Side-chain substitutions at a nanobody interface with an iron-molybdenum cofactor biosynthesis protein

The target is a dinitrogenase iron-molybdenum cofactor biosynthesis domain-containing protein, of which the sequence studied may be a single domain. The site consists of largely hydrophobic β-strands bordered by a loop and by acidic helix residues. Every structure and outcome described here is a prediction, and none draws on a binding measurement.

Target sequence: MIKVAFFTNDLKTIDAHFGSSEQFMVYDVDTNGSTLLGVVLTGEERTEGRVALLQEEGIDMLYCIEIGPAAAAKVVNSKIFPMKYKTAVSIEEELEKLSTMLGSNPPPFIQKIIEKRG

Starting nanobody, 117 residues: EVQLVESGGGLVQPGGSLTLSCAASGFTFSNYNMAWYRQAPGKKRELVAFILTNGQTVYMDSVKGRFTISRDNAKNSVYLQMNSLRAEDTAVYYCAAQRPTGLNPSWGQGTLVTVSS

Computed backbone of the complex, before any changes:
């Protein structure tokens, strides 16, 4: 089981930038599917504060439309893997892809997340 | 101490309607995101509908257009209007409260909704 955050304005698609999004959705994901745990409001937090919120919730991976290089470095240094997209994509489709990947042959970065949790 | 008390569950025919209510106490209601979850026998508890402090809502796909979550901050209450009910909606429904910055929700005791002919 891994915990993932989706930066989203419409609560349906990955359509928000890491640095300006007002919220992120949090899911638990395993080989059987996913469960929405809630929505975290970022308030006026800047990069460091946003990373702290992700760490407090135990986030392993985050999904956003864009993240600047300095922010991405801080996220990776906190052992969180950022997935960056150029265009909005469906959260539900990405959750299904992740759940399927966990049940098959996950890539090394996912294997490391699983080992960290284990 | 957070307390959540659900009501309004019962037996209803397919195509029917029910309104679930949740009375909340022990916290500043307007600061909490509120939700309805459900759990059918042998399944994981799943989110049905979520309403944020700012009024934004999210619904699971299978209930979109049939269910409506709402909140009344003056009455410390959250509601779930369920229309066009189906057998698949049979479950224990739980009211849930979470702080915006913490995801460990408080749960009510649940109310049973049975959709059967």
């Amino acid at each position: 089981m891994i915990k993932v955050a989706f930066f989203t304005n419409d609560l349906k698609t990955i359509d928000a930038h890491f640095g300006s999004s007002e919220q992120f959705m949090v899911y638990d994901v395993d080989t059987n599917g996913s469960t929405l745990l809630g929505v975290v409001l970022t308030g006026e937090e800047r990069t460091e504060g946003r990373v702290a919120l992700l760490q407090e919730e135990g986030i392993d991976m985050l999904y956003c439309i864009e993240i600047g290089p300095a922010a991405a470095a801080k996220v990776v240094n906190s052992k969180i893997f950022p997935m960056k997209y150029k265009t909005a994509v469906s959260i539900e489709e990405e959750l299904e892809k992740l759940s399927t990947m966990l049940g098959s042959n996950p890539p090394p970065f996912i294997q490391k997340i699983i080992e960290k949790r284990g | 101490e957070v307390q959540l008390v659900e009501s309004g569950g019962g037996l209803v025919q397919p195509g029917g309607s029910l309104t679930l209510s949740c009375a909340a106490s022990g916290f500043t209601f307007s600061n909490y995101n509120m939700a309805w979850y459900r759990q059918a026998p042998g399944k994981k508890r799943e989110l049905v509908a979520f309403i944020l402090t700012n009024g934004q809502t999210v619904y699971m796909d299978s209930v979109k257009g049939r269910f409506t979550i709402s909140r009344d901050n003056a009455k410390n209450s959250v509601y779930l209007q369920m229309n066009s009910l189906r057998a698949e909606d049979t479950a224990v429904y739980y009211c849930a409260a979470q702080r915006p910055t913490g995801l460990n929700p408080s749960w009510g005791q649940g109310t049973l909704v049975t959709v059967s002919s």

Numbering is sequential along each chain and follows no antibody scheme. Initially, the binder's framework Leu47 and CDR2 residues Phe50, Leu52 and Val58 cover target Leu11, Leu36 and Val39. In CDR3, Gln98 hydrogen-bonds to the backbone of target Val39, and Leu103 lies between the strands and target Glu57. Each round alters the parent sequence, meaning the best design so far, and is judged against it. Substitutions are carried forward only when the variant ranks higher.

Round 1 combines N33M, F50M and V58Q. Binder Asn33 grazes target Val39, Phe50 rests against that same valine, and Val58 contacts target Leu11 and Leu36. The variant ranks lower. It has no reliable pose, but exchanging an aromatic ring and a compact aliphatic group for flexible chains plausibly loosens the cover over this hydrophobic patch.

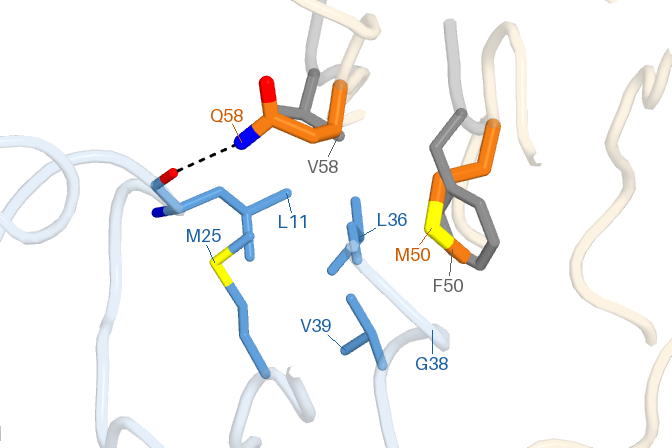
V58Q and F50M near target Leu11, Leu36 and Val39, with old side chains gray, new ones orange and target residues blue. In every panel, a dashed line is a polar contact in that particular model; only those that persist from model to model count as bonds in the text.

In round 2, G102D and L103F alter CDR3. Gly102 only brushes target Glu57, whereas Leu103 nestles among target Val26, Gly38, Val40 and Glu57 and bonds to that glutamate through its backbone. Predicted affinity falls, and the binder cannot be placed with confidence. The ring may be too bulky for the recess, or the aspartate may be repelled by its acidic rim.

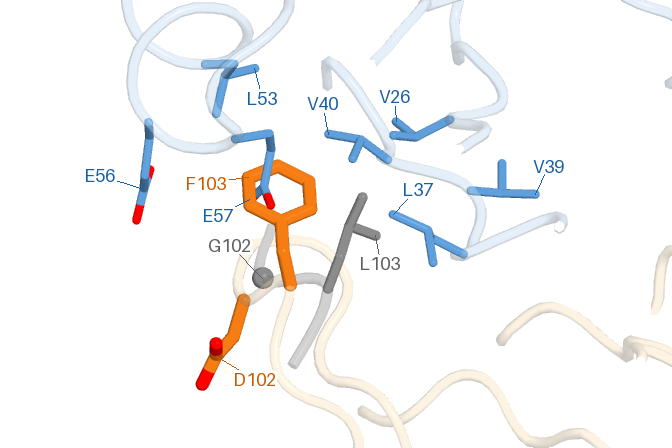
L103F and G102D, laid onto the parent pose, near target Val26, Val40 and Glu57.

Round 3 tests T53V and P100V. Binder Thr53 has no persistent partner, and Pro100 lightly touches target Leu41. The ranking is essentially unchanged, so the parent sequence stays. Val53 likewise finds no partner and Val100 keeps the same marginal contact, suggesting that added hydrophobic surface achieves little unless it is buried.

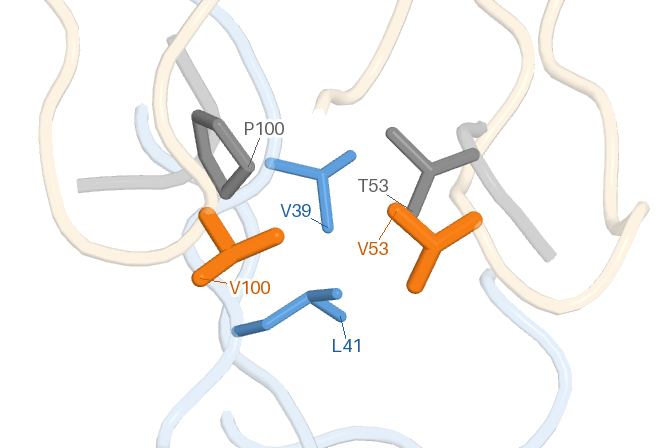
P100V and T53V, shown with target Val39 and Leu41.

Round 4 introduces N33Q and G102N at positions that just reach target Val39 and Glu57, respectively. The modelled interaction gets much stronger, and both substitutions enter the parent sequence. Gln33 now hydrogen-bonds to the backbone of target Val39, while Asn102 skims target Glu56 and Glu57. Binder Gln98 moves its bond to the backbone of target Leu37, and Phe50 loses contact with target Val39. Glutamine's extra methylene may bring its amide within reach of the strand, although the two substitutions cannot be credited separately.

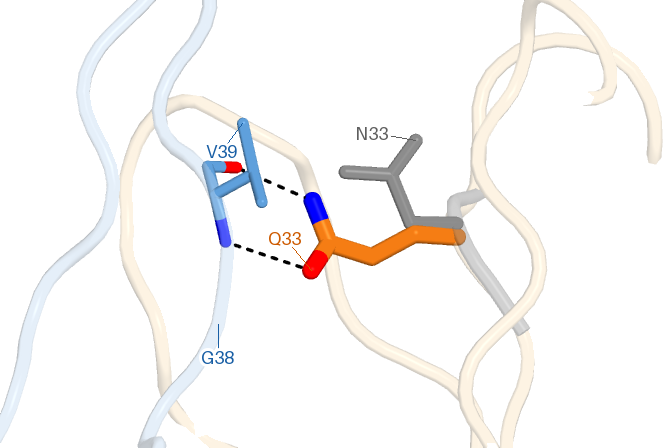
N33Q beside target Gly38 and Val39.

Q98V and T101A follow in round 5, replacing the glutamine bonded to target Leu37 and a threonine lying against target Leu53. Predicted affinity rises, and the pair is carried forward. Val98 has no steady contact, and Ala101 only grazes target Val40, Leu41, Leu53 and Glu57. Elsewhere, binder Gln33 and Leu52 gain contact with target Leu41, and Phe50 returns to target Val39. The smaller side chains may let their neighbours settle closer, outweighing the lost hydrogen bond.

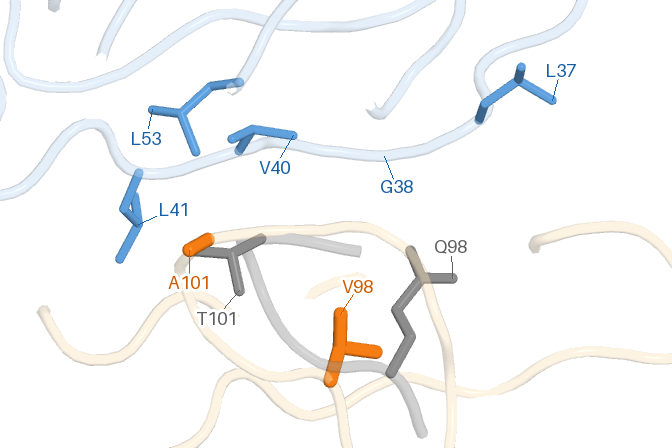
T101A and Q98V near target Leu37, Val40, Leu41 and Leu53.

Round 6 makes A101H and N102G, changing the lightly engaged alanine and the asparagine beside target Glu56 and Glu57. This variant is predicted to bind much more weakly. His101 nevertheless hydrogen-bonds to the backbone of target Leu41, and Gly102 brushes target Val39, Val40 and Glu57. These contacts do not explain the decline, though glycine might make the loop too flexible.

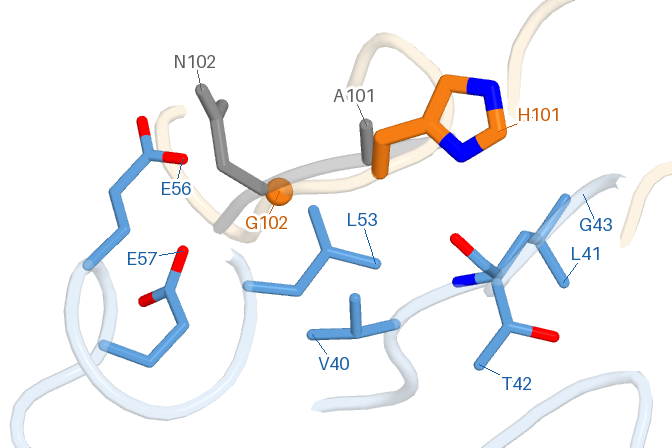
A101H and N102G near target Leu41, Glu56 and Glu57.

Round 7 brings together Q56T, N102K and L103Y. Binder Gln56 bonds to the backbone of target Asn9 and leans on target Leu11. Asn102 borders the glutamates, and Leu103 fills its recess, now also touching target Leu37. The design ranks far lower and yields no dependable pose. Tyrosine may crowd the recess and threonine may fall short of the target loop, with any attraction from lysine failing to compensate.

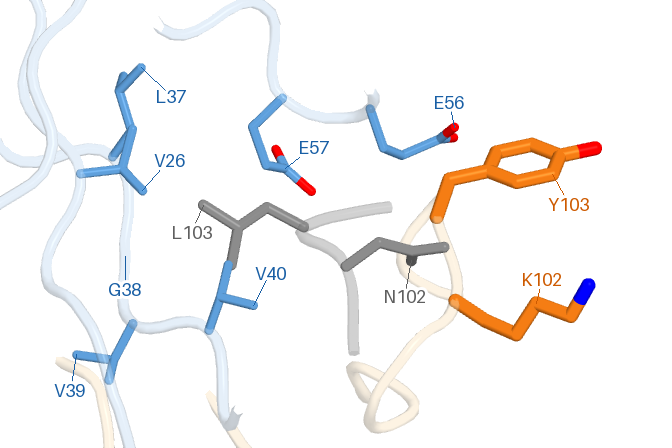
L103Y and N102K, laid onto the parent pose, near target Val26, Leu37, Glu56 and Glu57.

In round 8 the substitutions are P100L and N102D. Pro100 by now lies against target Leu41 and shares a main-chain hydrogen bond with it, while Asn102 remains at the acidic rim. The change is expected to hurt. Leu100 keeps the packing but loses the bond, Asp102 bonds through its backbone to target Glu57, and binder Gln33 and Leu52 come away from target Leu41. Poorer backbone pairing and a carboxylate near the glutamates are both plausible costs.

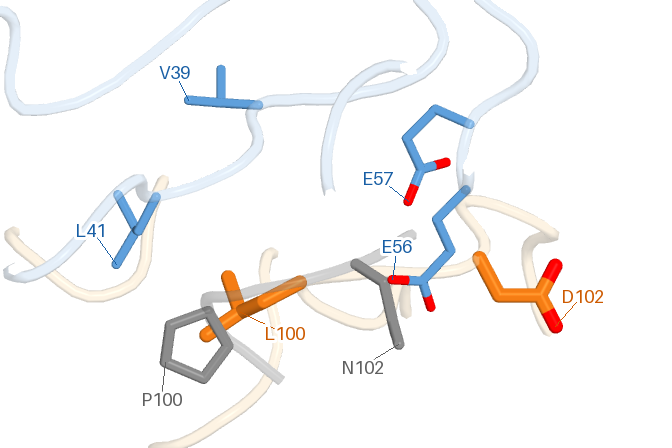
P100L and N102D with target Leu41, Glu56 and Glu57.

Round 9 pairs Q33I with A101Y. Gln33 bonds to the backbone of target Val39 and contacts target Leu41, whereas Ala101 makes only glancing contacts. Predicted affinity falls sharply. Ile33 still meets target Leu41 and Tyr101 reaches target Thr42, but an isoleucine side chain cannot hydrogen-bond, which may leave the strand backbone without a partner.

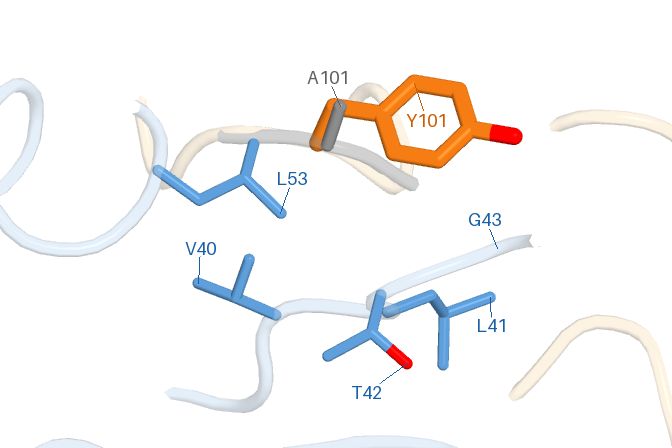
A101Y near target Leu41, Thr42 and Leu53.

Round 10 applies T57G and V58T to CDR2, where Thr57 grazes target Leu11 and Val58 sits against target Met25 and Leu36. The modelled interaction gets much weaker. The pose shifts, leaving Gly57 without steady contact and Thr58 just within reach of target Leu11 and Lys12. Binder Tyr37 gains a bond to the backbone of target Leu36, but Gln33 and Leu52 lose target Leu41. A hydroxyl probably suits this hydrophobic patch poorly, and glycine may loosen the binder's own strand.

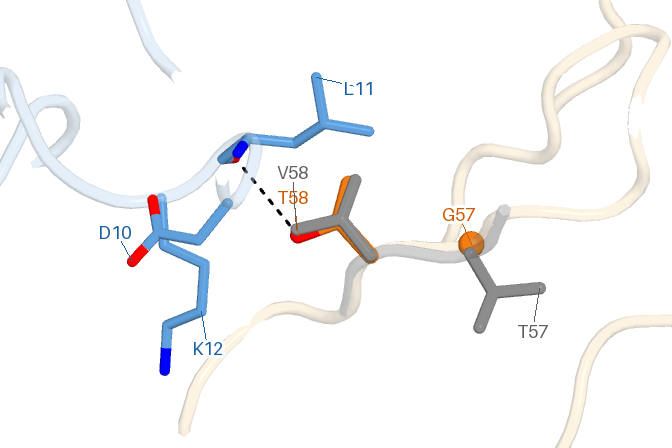
V58T and T57G near target Asp10, Leu11 and Lys12, with the old binder laid onto the new pose.

Round 11 tries Q56R and L103Y, replacing the glutamine at target Asn9 and Leu11 and the leucine in the recess. The variant ranks far lower, with no trustworthy pose. An aromatic residue at binder position 103 has again accompanied a decline, which suggests a size limit, although the accompanying substitutions may contribute each time.

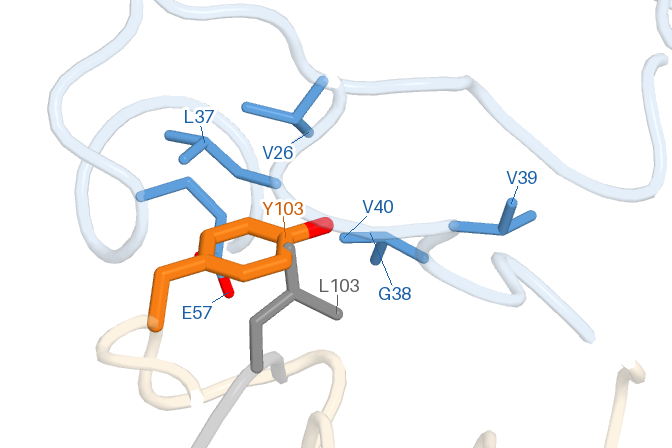
L103Y among target Val26, Leu37, Val40 and Glu57.

Q33F and L52V make up round 12. Gln33 holds the backbone of target Val39, and Leu52 spans target Leu11, Val39 and Leu41. Binding is predicted to be much weaker, and the binder's placement becomes uncertain. As with isoleucine, phenylalanine removes the amide at position 33, and its bulk or the shorter Val52 could add to the cost.

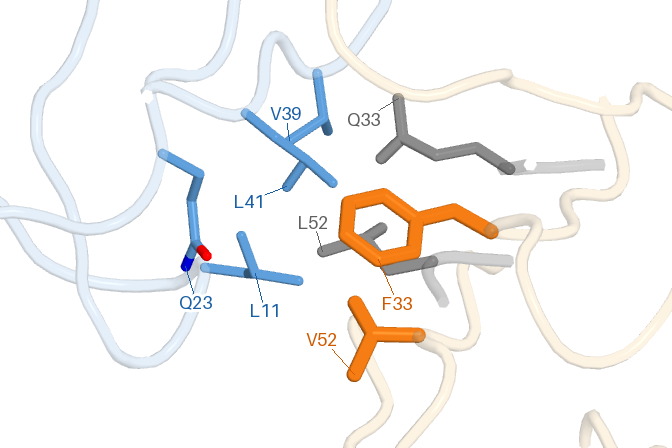
L52V and Q33F near target Leu11, Val39 and Leu41.

Round 13 restores two starting residues through A101T and N102G, where the parent sequence touches the target only lightly around Leu53 and Glu57. Predicted affinity drops steeply. The new contacts are similarly faint and offer no clear explanation. Because round 6 also contains N102G, Asn102 may matter for the shape of the loop beside binder Leu103.

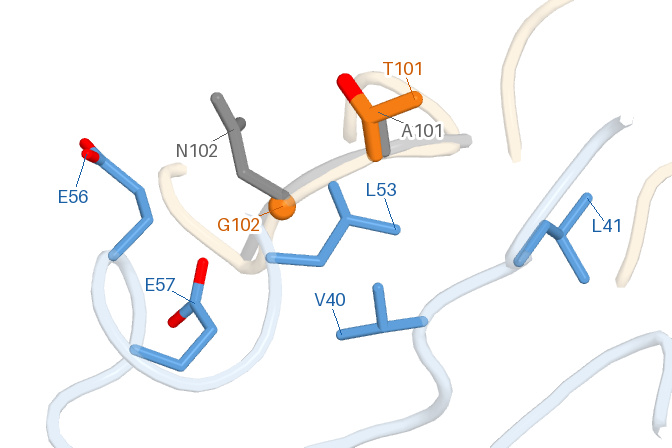
A101T and N102G with target Val40, Leu53 and Glu57.

Round 14 combines L52S, P100V and A101Y. Leu52 contacts target Leu11, Val39 and Leu41, Pro100 pairs with the backbone of target Leu41, and Ala101 is peripheral. The variant is predicted to bind more tightly and becomes the parent sequence. Val100 preserves both the bond and the packing, while Ser52 and Tyr101 merely brush target Leu11 and Glu57, respectively. Binder Gln33 trades target Leu41 for Gly38 and Val39, and Phe50 gains target Leu36, perhaps because serine leaves them more room. The tolerance of Tyr101 here also points to Q33I as the likelier burden in round 9.

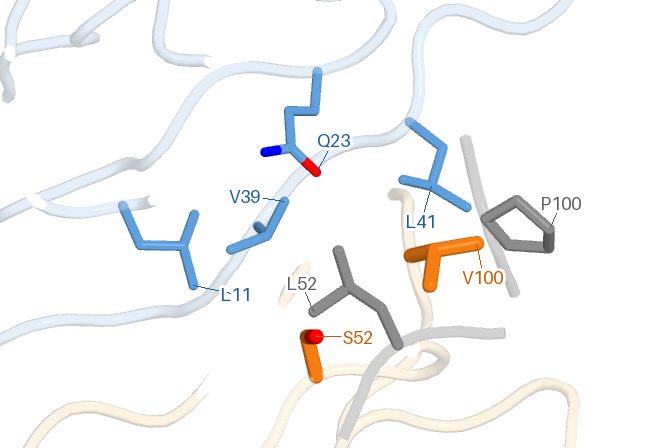
P100V and L52S near target Leu11, Val39 and Leu41.

In round 15, Q33N shortens the glutamine that lies along target Gly38 and bonds to target Val39, and Y101T replaces the tyrosine at the edge of target Glu57. The result ranks far lower. No reliable pose is available to show whether the shorter amide or the β-branched threonine is responsible.

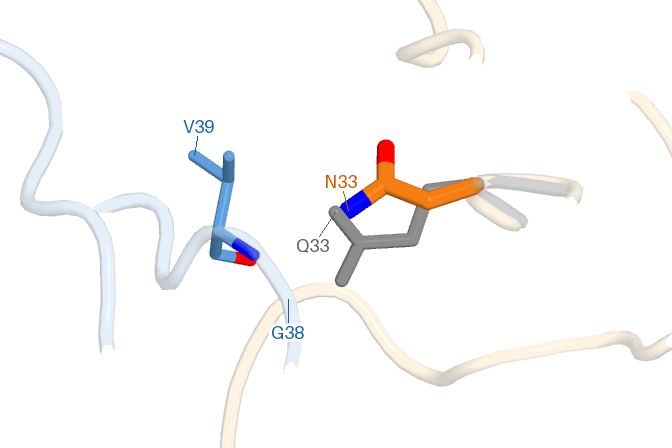
Q33N, laid onto the parent pose, beside target Gly38 and Val39.

Round 16 repeats Q33N, this time with V100T at the valine paired with target Leu41. Predicted affinity holds roughly level, and the parent sequence is retained. Asn33 gives up the packing but still bonds to the backbone of target Val39, and Thr100 reproduces valine's contacts. Either amide therefore seems adequate in this setting, which shifts suspicion for round 15 toward Y101T or the combination.

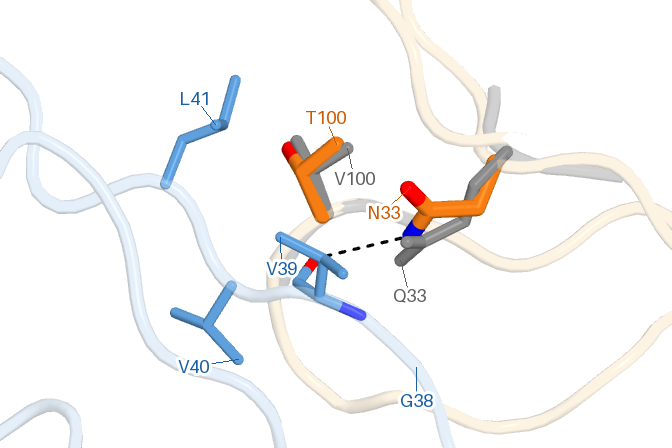
V100T and Q33N along target Gly38, Val39, Val40 and Leu41.

Round 17 introduces F50H and L103M. Phe50 now covers target Leu11, Leu36, Gly38 and Val39, and Leu103 still occupies its recess. The pair is expected to hurt greatly, and no well-defined complex emerges. Histidine is more polar than phenylalanine and methionine more flexible than leucine, so either hydrophobic anchor may be compromised.

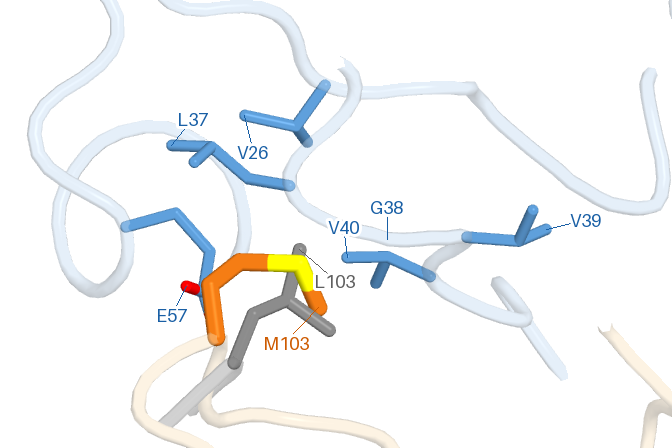
L103M among target Val26, Leu37, Val40 and Glu57.

Round 18 tests V58I and Y101N. Val58 rests on target Leu11 and Leu36, and Tyr101 skims target Glu57. The modelled interaction gets weaker. Ile58 keeps only target Leu11, and Asn101 grazes target Leu53, Glu56 and Glu57. Binder Asn102 moves against target Glu56, but a salt bridge between framework Lys64 and target Glu92 disappears. The extra methyl group at position 58 may prop this side of the binder away.

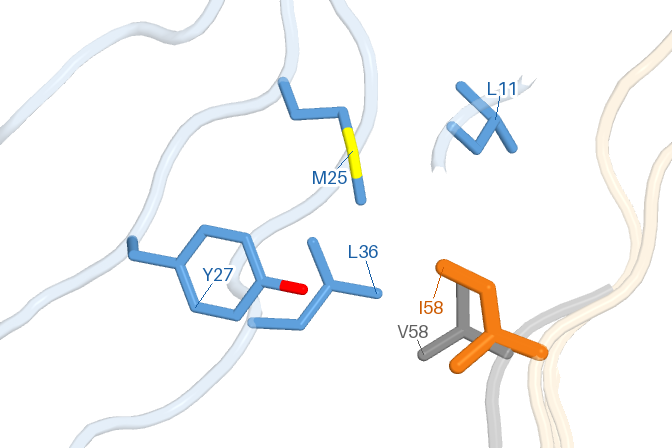
V58I near target Leu11, Met25, Tyr27 and Leu36.

Round 19 couples V58I, at the same patch, with V98F, at a valine that hardly reaches target Leu37. The design ranks far lower. Phe98 makes no more contact than valine does, and binder Gln33 loses target Gly38. Ile58 again lacks target Leu36 and the salt bridge is again absent, supporting the inference that isoleucine fits poorly, while the new ring may additionally crowd CDR3.

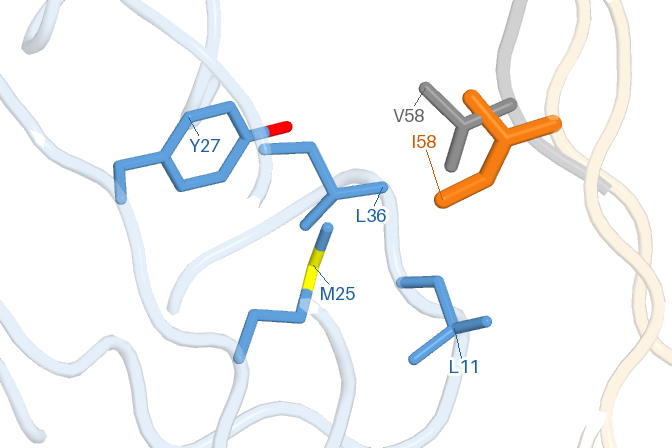
V58I with target Leu11, Met25, Tyr27 and Leu36.

The best design overall is that of round 14, which ranks far higher than the start and has a confidently predicted interface. It carries N33Q, L52S, Q98V, P100V, T101Y and G102N.

Final sequence: EVQLVESGGGLVQPGGSLTLSCAASGFTFSNYQMAWYRQAPGKKRELVAFISTNGQTVYMDSVKGRFTISRDNAKNSVYLQMNSLRAEDTAVYYCAAVRVYNLNPSWGQGTLVTVSS

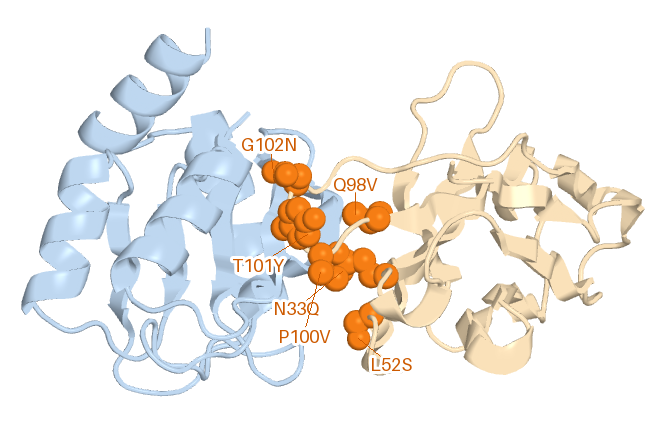
The final complex, with the target pale blue, the binder pale orange and side chains that differ from the start as orange spheres.

The predictions favor a binder that combines closely fitted hydrophobic groups with hydrogen bonds to the target's backbone, although no substitution is tested alone and each preference is an inference. Binder Leu47, Phe50 and Val58 cover the patch formed by target Leu11, Leu36 and Val39, while Leu103 fills the recess beside target Val26 and Val40. An amide at binder position 33 bonds to target Val39, valine or threonine at 100 keeps the main-chain pairing with target Leu41, and Gln56 bonds to target Asn9 and Gln23. At the acidic margins, neutral Asn102 bonds through its backbone to target Glu57, and Lys64 pairs with target Glu92, though binder Asp61 remains close to the like charges of target Glu92 and Glu96.

Small side chains suffice at binder positions 52 and 98, and tyrosine is accommodated at 101. The predictions disfavor aromatic residues at 103, nonpolar ones at 33, glycine or aspartate at 102, loss of the phenyl ring at 50, and larger or more polar replacements for Val58.